An antibody Fv against a staphylococcal heavy-metal-associated domain

The binder covered a mixed surface of the heavy-metal-associated domain-containing protein from Staphylococcus auricularis: a helical face bearing glutamates and a histidine, a strand with charged side chains, and hydrophobic loops. All structures and binding effects described here were inferred by computation, not observed.

Target: MKQTKTIYLEPVKDQTEGEHIETTLTHLIGADRVAFNDNPDEIEIEFDTPMNLNTLEKTVYDLGCTVLY

Starting Fv: VH: EVQLQQSGPELVKPGASVKISCKASGYDFIYKGMNWMKQSPEKSLEWIGEINPKFLRTTDNQKFKAKATLTVDKSSSTAYMQLKSLTSEDSAVYYCARVPMKYWGQGTSVTVSS VL: DIVLTQSPASLAVSLGQRATISCRASESVIFYGFDVLQWYQQKPGQPPKVLIYAATYLKSGVPARFSGSGSGTDFSLNIHPVEEDDIAMYFCQQLKPFPYTFGGGTKLEIK

Computed backbone of the complex, before any changes:
Amino acid sequence: MKQTKTIYLEPVKDQTEGEHIETTLTHLIGADRVAFNDNPDEIEIEFDTPMNLNTLEKTVYDLGCTVLY
Amino acid sequence: EVQLQQSGPELVKPGASVKISCKASGYDFIYKGMNWMKQSPEKSLEWIGEINPKFLRTTDNQKFKAKATLTVDKSSSTAYMQLKSLTSEDSAVYYCARVPMKYWGQGTSVTVSS
Amino acid sequence: DIVLTQSPASLAVSLGQRATISCRASESVIFYGFDVLQWYQQKPGQPPKVLIYAATYLKSGVPARFSGSGSGTDFSLNIHPVEEDDIAMYFCQQLKPFPYTFGGGTKLEIK
Repeated sequence: MKQTKTIYLEPVKDQTEGEHIETTLTHLIGADRVAFNDNPDEIEIEFDTPMNLNTLEKTVYDLGCTVLY
Repeated sequence: EVQLQQSGPELVKPGASVKISCKASGYDFIYKGMNWMKQSPEKSLEWIGEINPKFLRTTDNQKFKAKATLTVDKSSSTAYMQLKSLTSEDSAVYYCARVPMKYWGQGTSVTVSS
Repeated sequence: DIVLTQSPASLAVSLGQRATISCRASESVIFYGFDVLQWYQQKPGQPPKVLIYAATYLKSGVPARFSGSGSGTDFSLNIHPVEEDDIAMYFCQQLKPFPYTFGGGTKLEIK
């Protein structure tokens, strides 16, 4: 089942970091659309099985970001 | 439904350039990278490169860096690959495919002959 | 670059029997928790068609007689039972950015 969720994080420091995160997430299995919204602290993600929110959040952590919720 | 429609076959002379198009529909074009592959007659596929249409960034297979240039036109949802300085070794079928390579164009045959 | 080695290069199998195709990677193809290994079927004059993604997941609409197994560096595509429609080339691809690489292909024939 396709889902849309928002990951909340401490703001990315610049556009290069934001592009790297967005690009990495769009290559994950089951990730369909990944974009920061108008703010540097919210990533909107459309995804489907086998991808899940826990894995997406872990990936954001592994990229060096602080996930708030 | 996602569809990728490529431009038609090309018959070209050595030394020329060719520009192949891949028109995308059925999804929001800027949110998925577009890839290009080469398949020669005897052969396995080779990845040429990927362009991110949102950021206009390319990642090229080093083997093809001097041969191929990837561009997009966001307004027409179309990706392009230009092949330059063509030789007979460039004769192949070329495919576009959207990340994660689930959706492929129909292929464009390029034949380089004198 | 991750080298993918497919074996065998060609395979002849009787209708109704099992075909097994191997793909071995020179290094791990794990990308953020998933084996990003895809299997394709390609018939003459057509683009490759995805059968299996993430090593073991069957793409929607692909018959259940296709299956993928393996992890890390050693992967297999199984076709059971083999049907006449399965005459084709089969390729593996790893999707760990970057560069992406393909296996050399396996030709399946019915004997």

Numbering is sequential along each chain. Binder residues are labelled VH or VL, and unlabelled numbered residues belong to the target. Each mutant was made from the best design so far, termed the template.

The first mutant changed VL Tyr57 to Met, VL Pro97 to Val and VL Tyr100 to Trp. The original residues respectively touched Pro50, touched His27 and hydrogen-bonded to His27. This form was predicted to perform worse than the template. Methionine still met Pro50, but valine lost contact and tryptophan offered only packing, suggesting a poorer fit around the histidine.

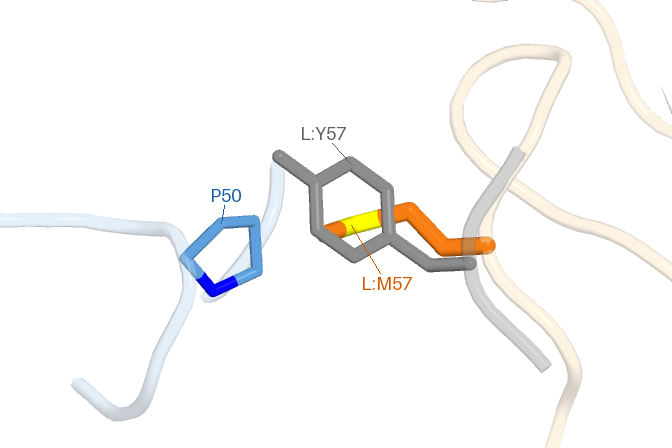
VL Tyr57 to Met beside Pro50, with the old side chain gray, the new one orange and the target blue. Dashes in these pictures mark polar contacts in a single prediction; the text goes by what most predictions agree on, which may be fewer bonds.

VL Tyr53 to Val, at a framework position grazing Ile29, Thr49 and Pro50, was paired with VL Ala54 to Leu, where alanine lay against Ile29. Predicted binding was severely impaired. Both new residues reached Ile29, but VL Phe34 and VL Val36 lost it, so the reshaped pair may have displaced its neighbours.

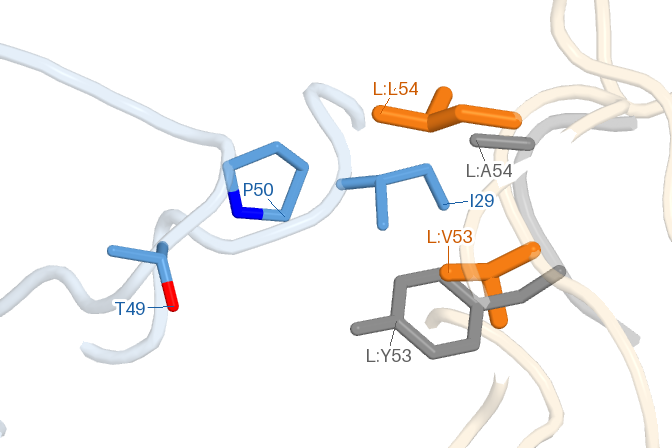
VL Ala54 to Leu and VL Tyr53 to Val, with Ile29, Thr49 and Pro50.

VL Phe31 to Lys and VL Tyr57 to Ala replaced one ring lying on His27 and Leu28 and another on Pro50. This binder was expected to engage far less tightly than the template. It could not be placed reliably on the target, so lost hydrophobic packing remained only a plausible explanation.

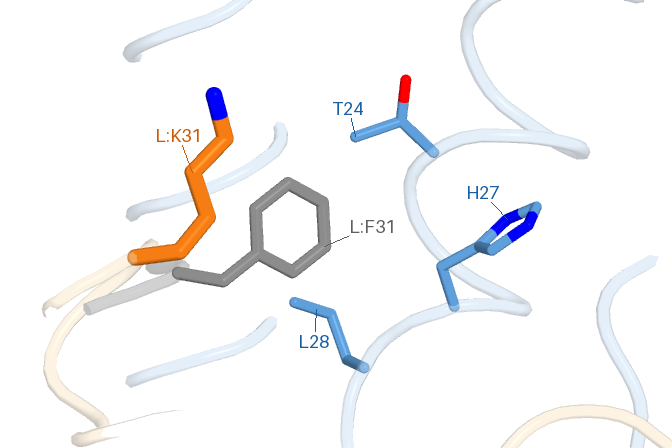
VL Phe31 to Lys, with Thr24, His27 and Leu28.

VH Met101 to Leu altered a residue without stable contact, and VL Tyr32 to Phe one touching Thr24, Leu28 and Thr59. The modelled complex appeared about as stable as the template's. Phenylalanine kept those partners, suggesting that the hydroxyl was dispensable, although VL Tyr100 lost its hydrogen bond to His27.

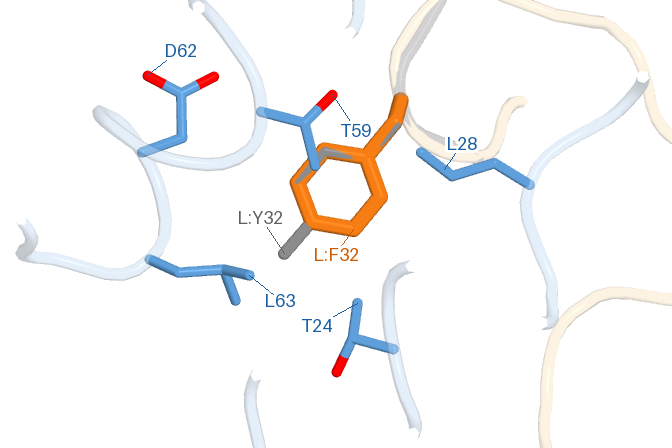
VL Tyr32 to Phe, with Thr24, Leu28 and Thr59.

The next mutant combined VH Tyr31 to Asp with VL Phe98 to Tyr. The former residue had packed against and hydrogen-bonded to Arg33, while the latter skimmed His27. Neither mutant nor template was the clearly better predicted binder. Aspartate kept only the packing, but new hydrogen bonds, including one from VL Tyr98 to His27, may have compensated.

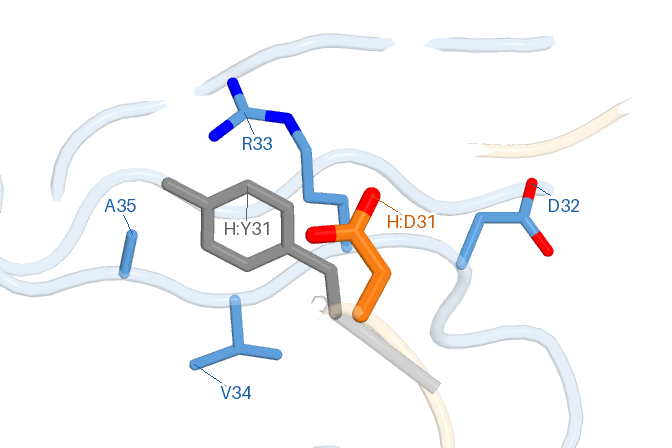
VH Tyr31 to Asp beside the strand from Asp32 to Ala35.

VH Pro100 to Asn and VL Ile30 to Glu changed residues lacking persistent contacts. The result was predicted to be a better binder and became the template. Asparagine merely brushed Thr26, His27, Leu28 and Ala31, glutamate made no lasting contact, and VH Lys32 lost a hydrogen bond to the Ala31 backbone. These contacts did not explain the gain.

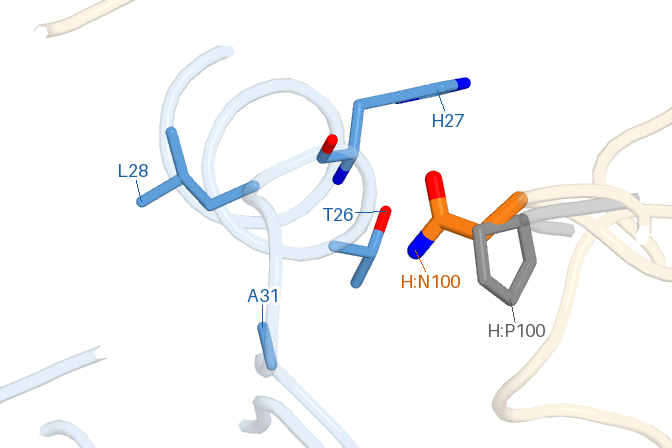
VH Pro100 to Asn, with Thr26, His27, Leu28 and Ala31.

VH Phe55 to Tyr altered a ring resting on Glu19 and Glu22, and VL Phe34 to His one spanning Ile29, Pro50 and Met51. This form performed far worse in prediction. Tyrosine added a hydrogen bond to Glu22, but histidine retained only Pro50, and VH Tyr31 lost its bond to Arg33. A smaller, polar ring probably suited the hydrophobic loops poorly.

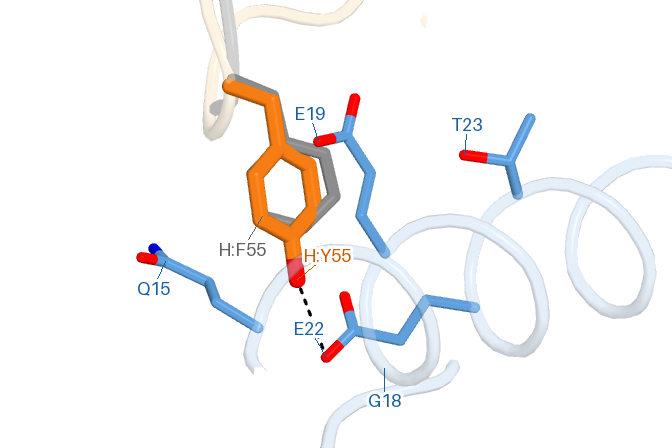
VH Phe55 to Tyr, with Glu19, Glu22 and Thr23.

VH Tyr31 to Ile and VH Phe55 to Leu removed the rings lying on Arg33 and Ala35 and on Glu19 and Glu22, respectively. Computed binding was greatly impaired. Isoleucine touched Arg33 without hydrogen bonding, and both leucine and VH Lys54 lacked packing against Glu22. Uncovering that glutamate, or placing a β-branched residue against the strand, may have been costly.

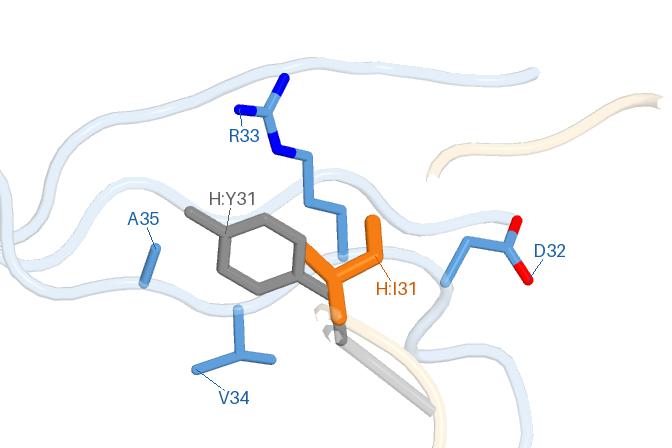
VH Tyr31 to Ile beside Arg33 and Ala35.

VL Phe31 to Leu and VL Phe34 to Val exchanged the ring on His27 and Leu28 and the ring on Ile29, Pro50 and Met51 for aliphatic groups. The binder was predicted to hold the target much less tightly. Leucine kept only Leu28 and valine lost contact, suggesting that hydrophobicity without sufficient reach was inadequate.

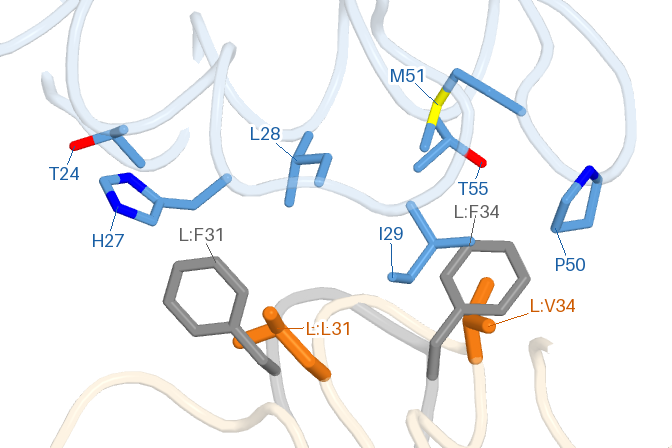
VL Phe31 to Leu and VL Phe34 to Val, with His27, Leu28, Ile29, Pro50 and Met51.

VL Phe31 to Trp, again over His27 and Leu28, accompanied VH Lys102 to Asp and VL Lys59 to Gln, both at positions without stable contacts. The modelled complex appeared more stable, and all three substitutions entered the template. Tryptophan extended to Thr24, while VH Asn52 hydrogen-bonded to Thr23 and VH Asn100 to the His27 backbone. The larger ring plausibly helped, although the other substitutions, still out of contact, could have acted through charge.

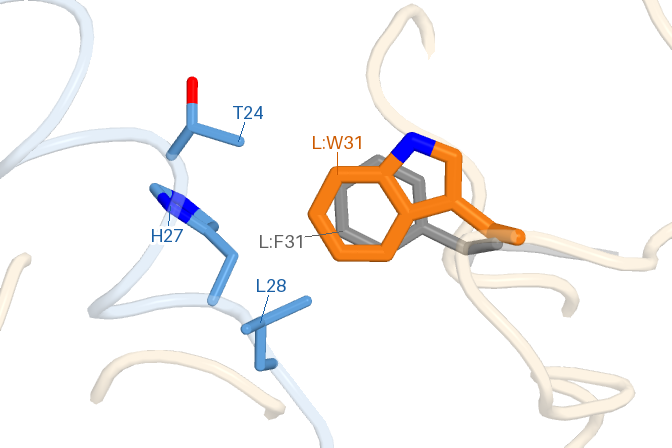
VL Phe31 to Trp, with Thr24, His27 and Leu28.

VH Arg57 to Lys and VH Asn100 to Ser changed the residues salt-bridged to Glu19 and hydrogen-bonded to the His27 backbone. Prediction favored neither mutant nor template, and the template was kept. Lysine preserved the bridge while serine lost contact, implying that either cation served and that the backbone bond was not essential.

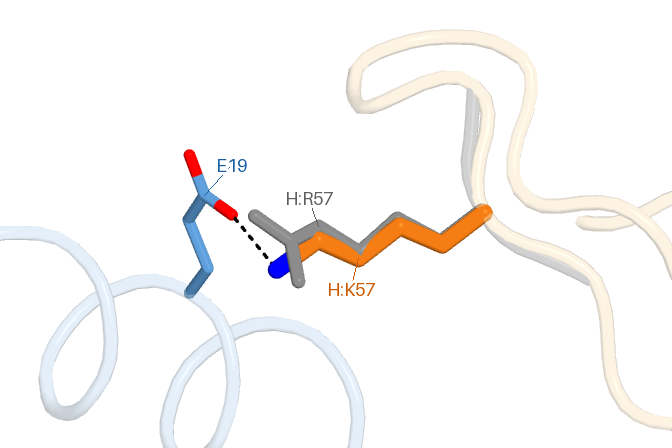
VH Arg57 to Lys beside Glu19.

VH Glu50 to His replaced a hydrogen-bond partner of His27, and VL Tyr100 to Asn a residue now only grazing it. The mutant was computed to be a poorer binder. The new histidine packed against His27 without bonding, and asparagine made no lasting contact. A carboxylate was probably the better partner for the target's imidazole.

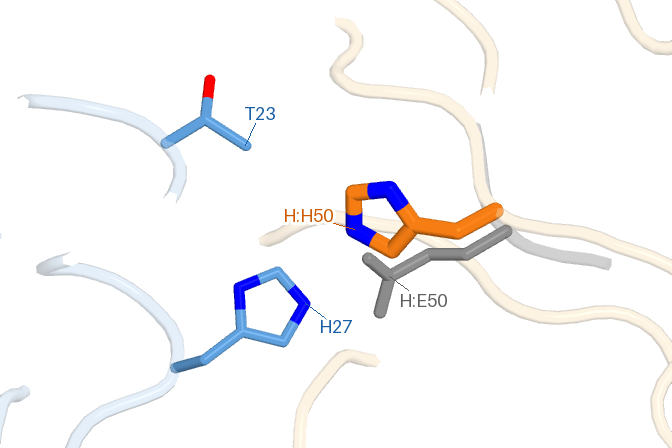
VH Glu50 to His, with Thr23 and His27.

VH Tyr31 to Leu, at the residue bonded to Arg33, was combined with VH Phe55 to Tyr, over Glu19 and Glu22. This form was predicted to outperform the template and replaced it. Leucine lay against Arg33 and Ala35, and tyrosine added a hydrogen bond to Glu22 while keeping its packing. Together these apparently outweighed a lost salt bridge between VH Lys32 and Asp32. The result also pointed to VL His34 as the likelier liability in the earlier pairing with VH Tyr55.

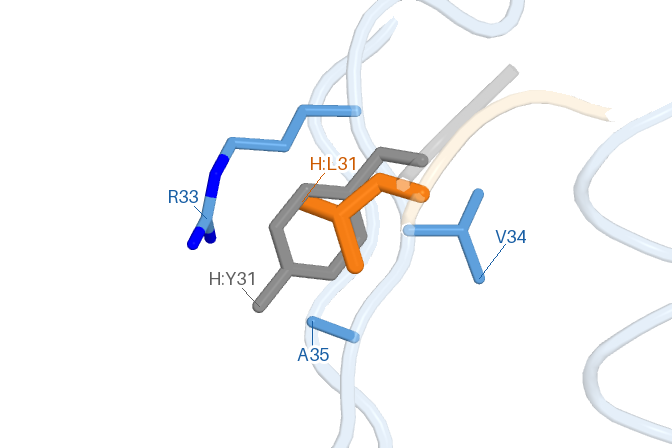
VH Tyr31 to Leu, with Arg33, Val34 and Ala35.

VH Tyr55 to Phe and VL Trp31 to Phe reverted the ring bonded to Glu22 and the ring covering Thr24, His27 and Leu28. Predicted binding was impaired. The hydrogen bond and the Thr24 contact both disappeared, consistent with a contribution from either or both.

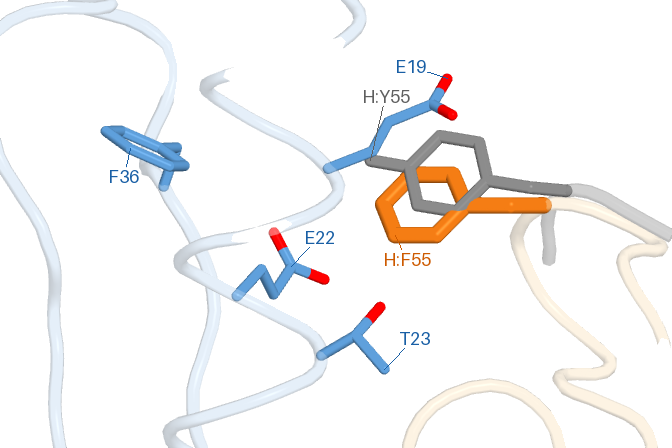
VH Tyr55 to Phe, with Glu19, Glu22, Thr23 and Phe36.

VH Leu31 to Tyr, VH Lys32 to Arg and VH Val99 to Leu altered residues contacting Arg33 and Ala35, the Asp32 backbone, and His27, respectively. This binder was expected to engage less tightly. Yet arginine gained a salt bridge to Asp32, and the other two reached Thr26. VH Asn100 lost His27, but a similar loss had been tolerated before, so the contacts gave no clear explanation.

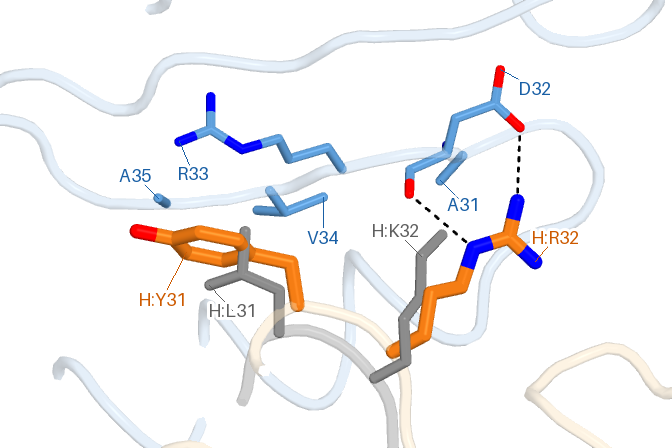
VH Leu31 to Tyr and VH Lys32 to Arg beside residues Ala31 through Ala35.

VH Lys32 to Ile changed the residue bonded to the Asp32 backbone, and VL Tyr32 to Leu the ring spanning Thr24, Leu28, Thr59 and Leu63. The modelled complex appeared far less stable. Isoleucine only packed against Asp32, leucine kept only Leu28, and VH Asp102 came close to Asp32. Reduced packing, lost hydrogen bonding and charge repulsion may all have contributed.

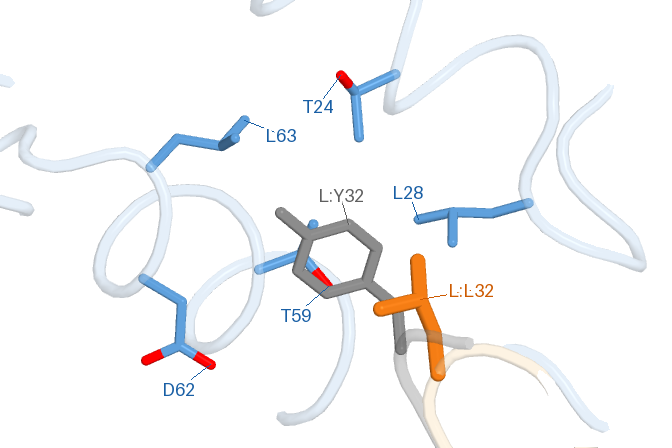
VL Tyr32 to Leu, with Thr24, Leu28, Thr59 and Leu63.

The best design carried VH Tyr31 to Leu, VH Phe55 to Tyr, VH Pro100 to Asn, VH Lys102 to Asp, VL Ile30 to Glu, VL Phe31 to Trp and VL Lys59 to Gln. It was predicted to bind far better than the starting Fv, with a confidently modelled interface.

Final Fv: VH: EVQLQQSGPELVKPGASVKISCKASGYDFILKGMNWMKQSPEKSLEWIGEINPKYLRTTDNQKFKAKATLTVDKSSSTAYMQLKSLTSEDSAVYYCARVNMDYWGQGTSVTVSS VL: DIVLTQSPASLAVSLGQRATISCRASESVEWYGFDVLQWYQQKPGQPPKVLIYAATYLQSGVPARFSGSGSGTDFSLNIHPVEEDDIAMYFCQQLKPFPYTFGGGTKLEIK

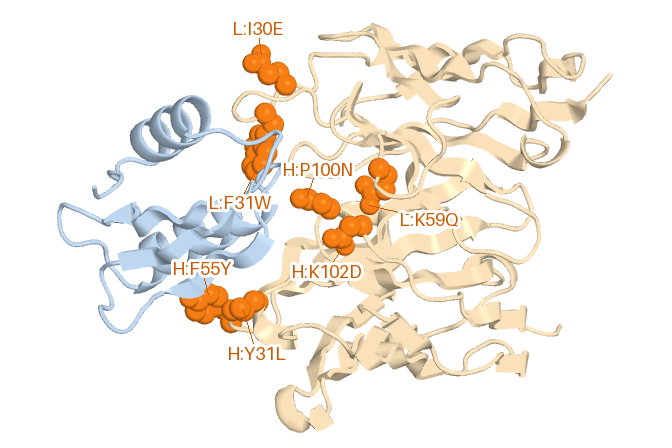
The final complex, with the target pale blue, the binder pale orange and the substituted side chains as orange spheres.

Because substitutions came in groups, preferences at single positions remained inferences. The predictions favored large aromatics in the first VL binding loop: tryptophan at VL 31 over Thr24, His27 and Leu28, tyrosine or phenylalanine at VL 32 against Leu28 and Thr59, and phenylalanine at VL 34 across Ile29, Pro50 and Met51. They favored meeting the acidic helix with VH Lys54, VH Tyr55 and a cation at VH 57, and His27 with VH Glu50 and VH Val99. Along the strand, they favored VH Leu31 for packing and VH Lys32 for backbone hydrogen bonding. They disfavored mutants that shrank the aromatics at VL 31, 32 and 34 or VH 55, replaced VH Glu50, or disturbed VL Tyr53, VL Ala54 and VL Tyr57 around Ile29 and Pro50. Additional contacts alone did not ensure better predicted binding.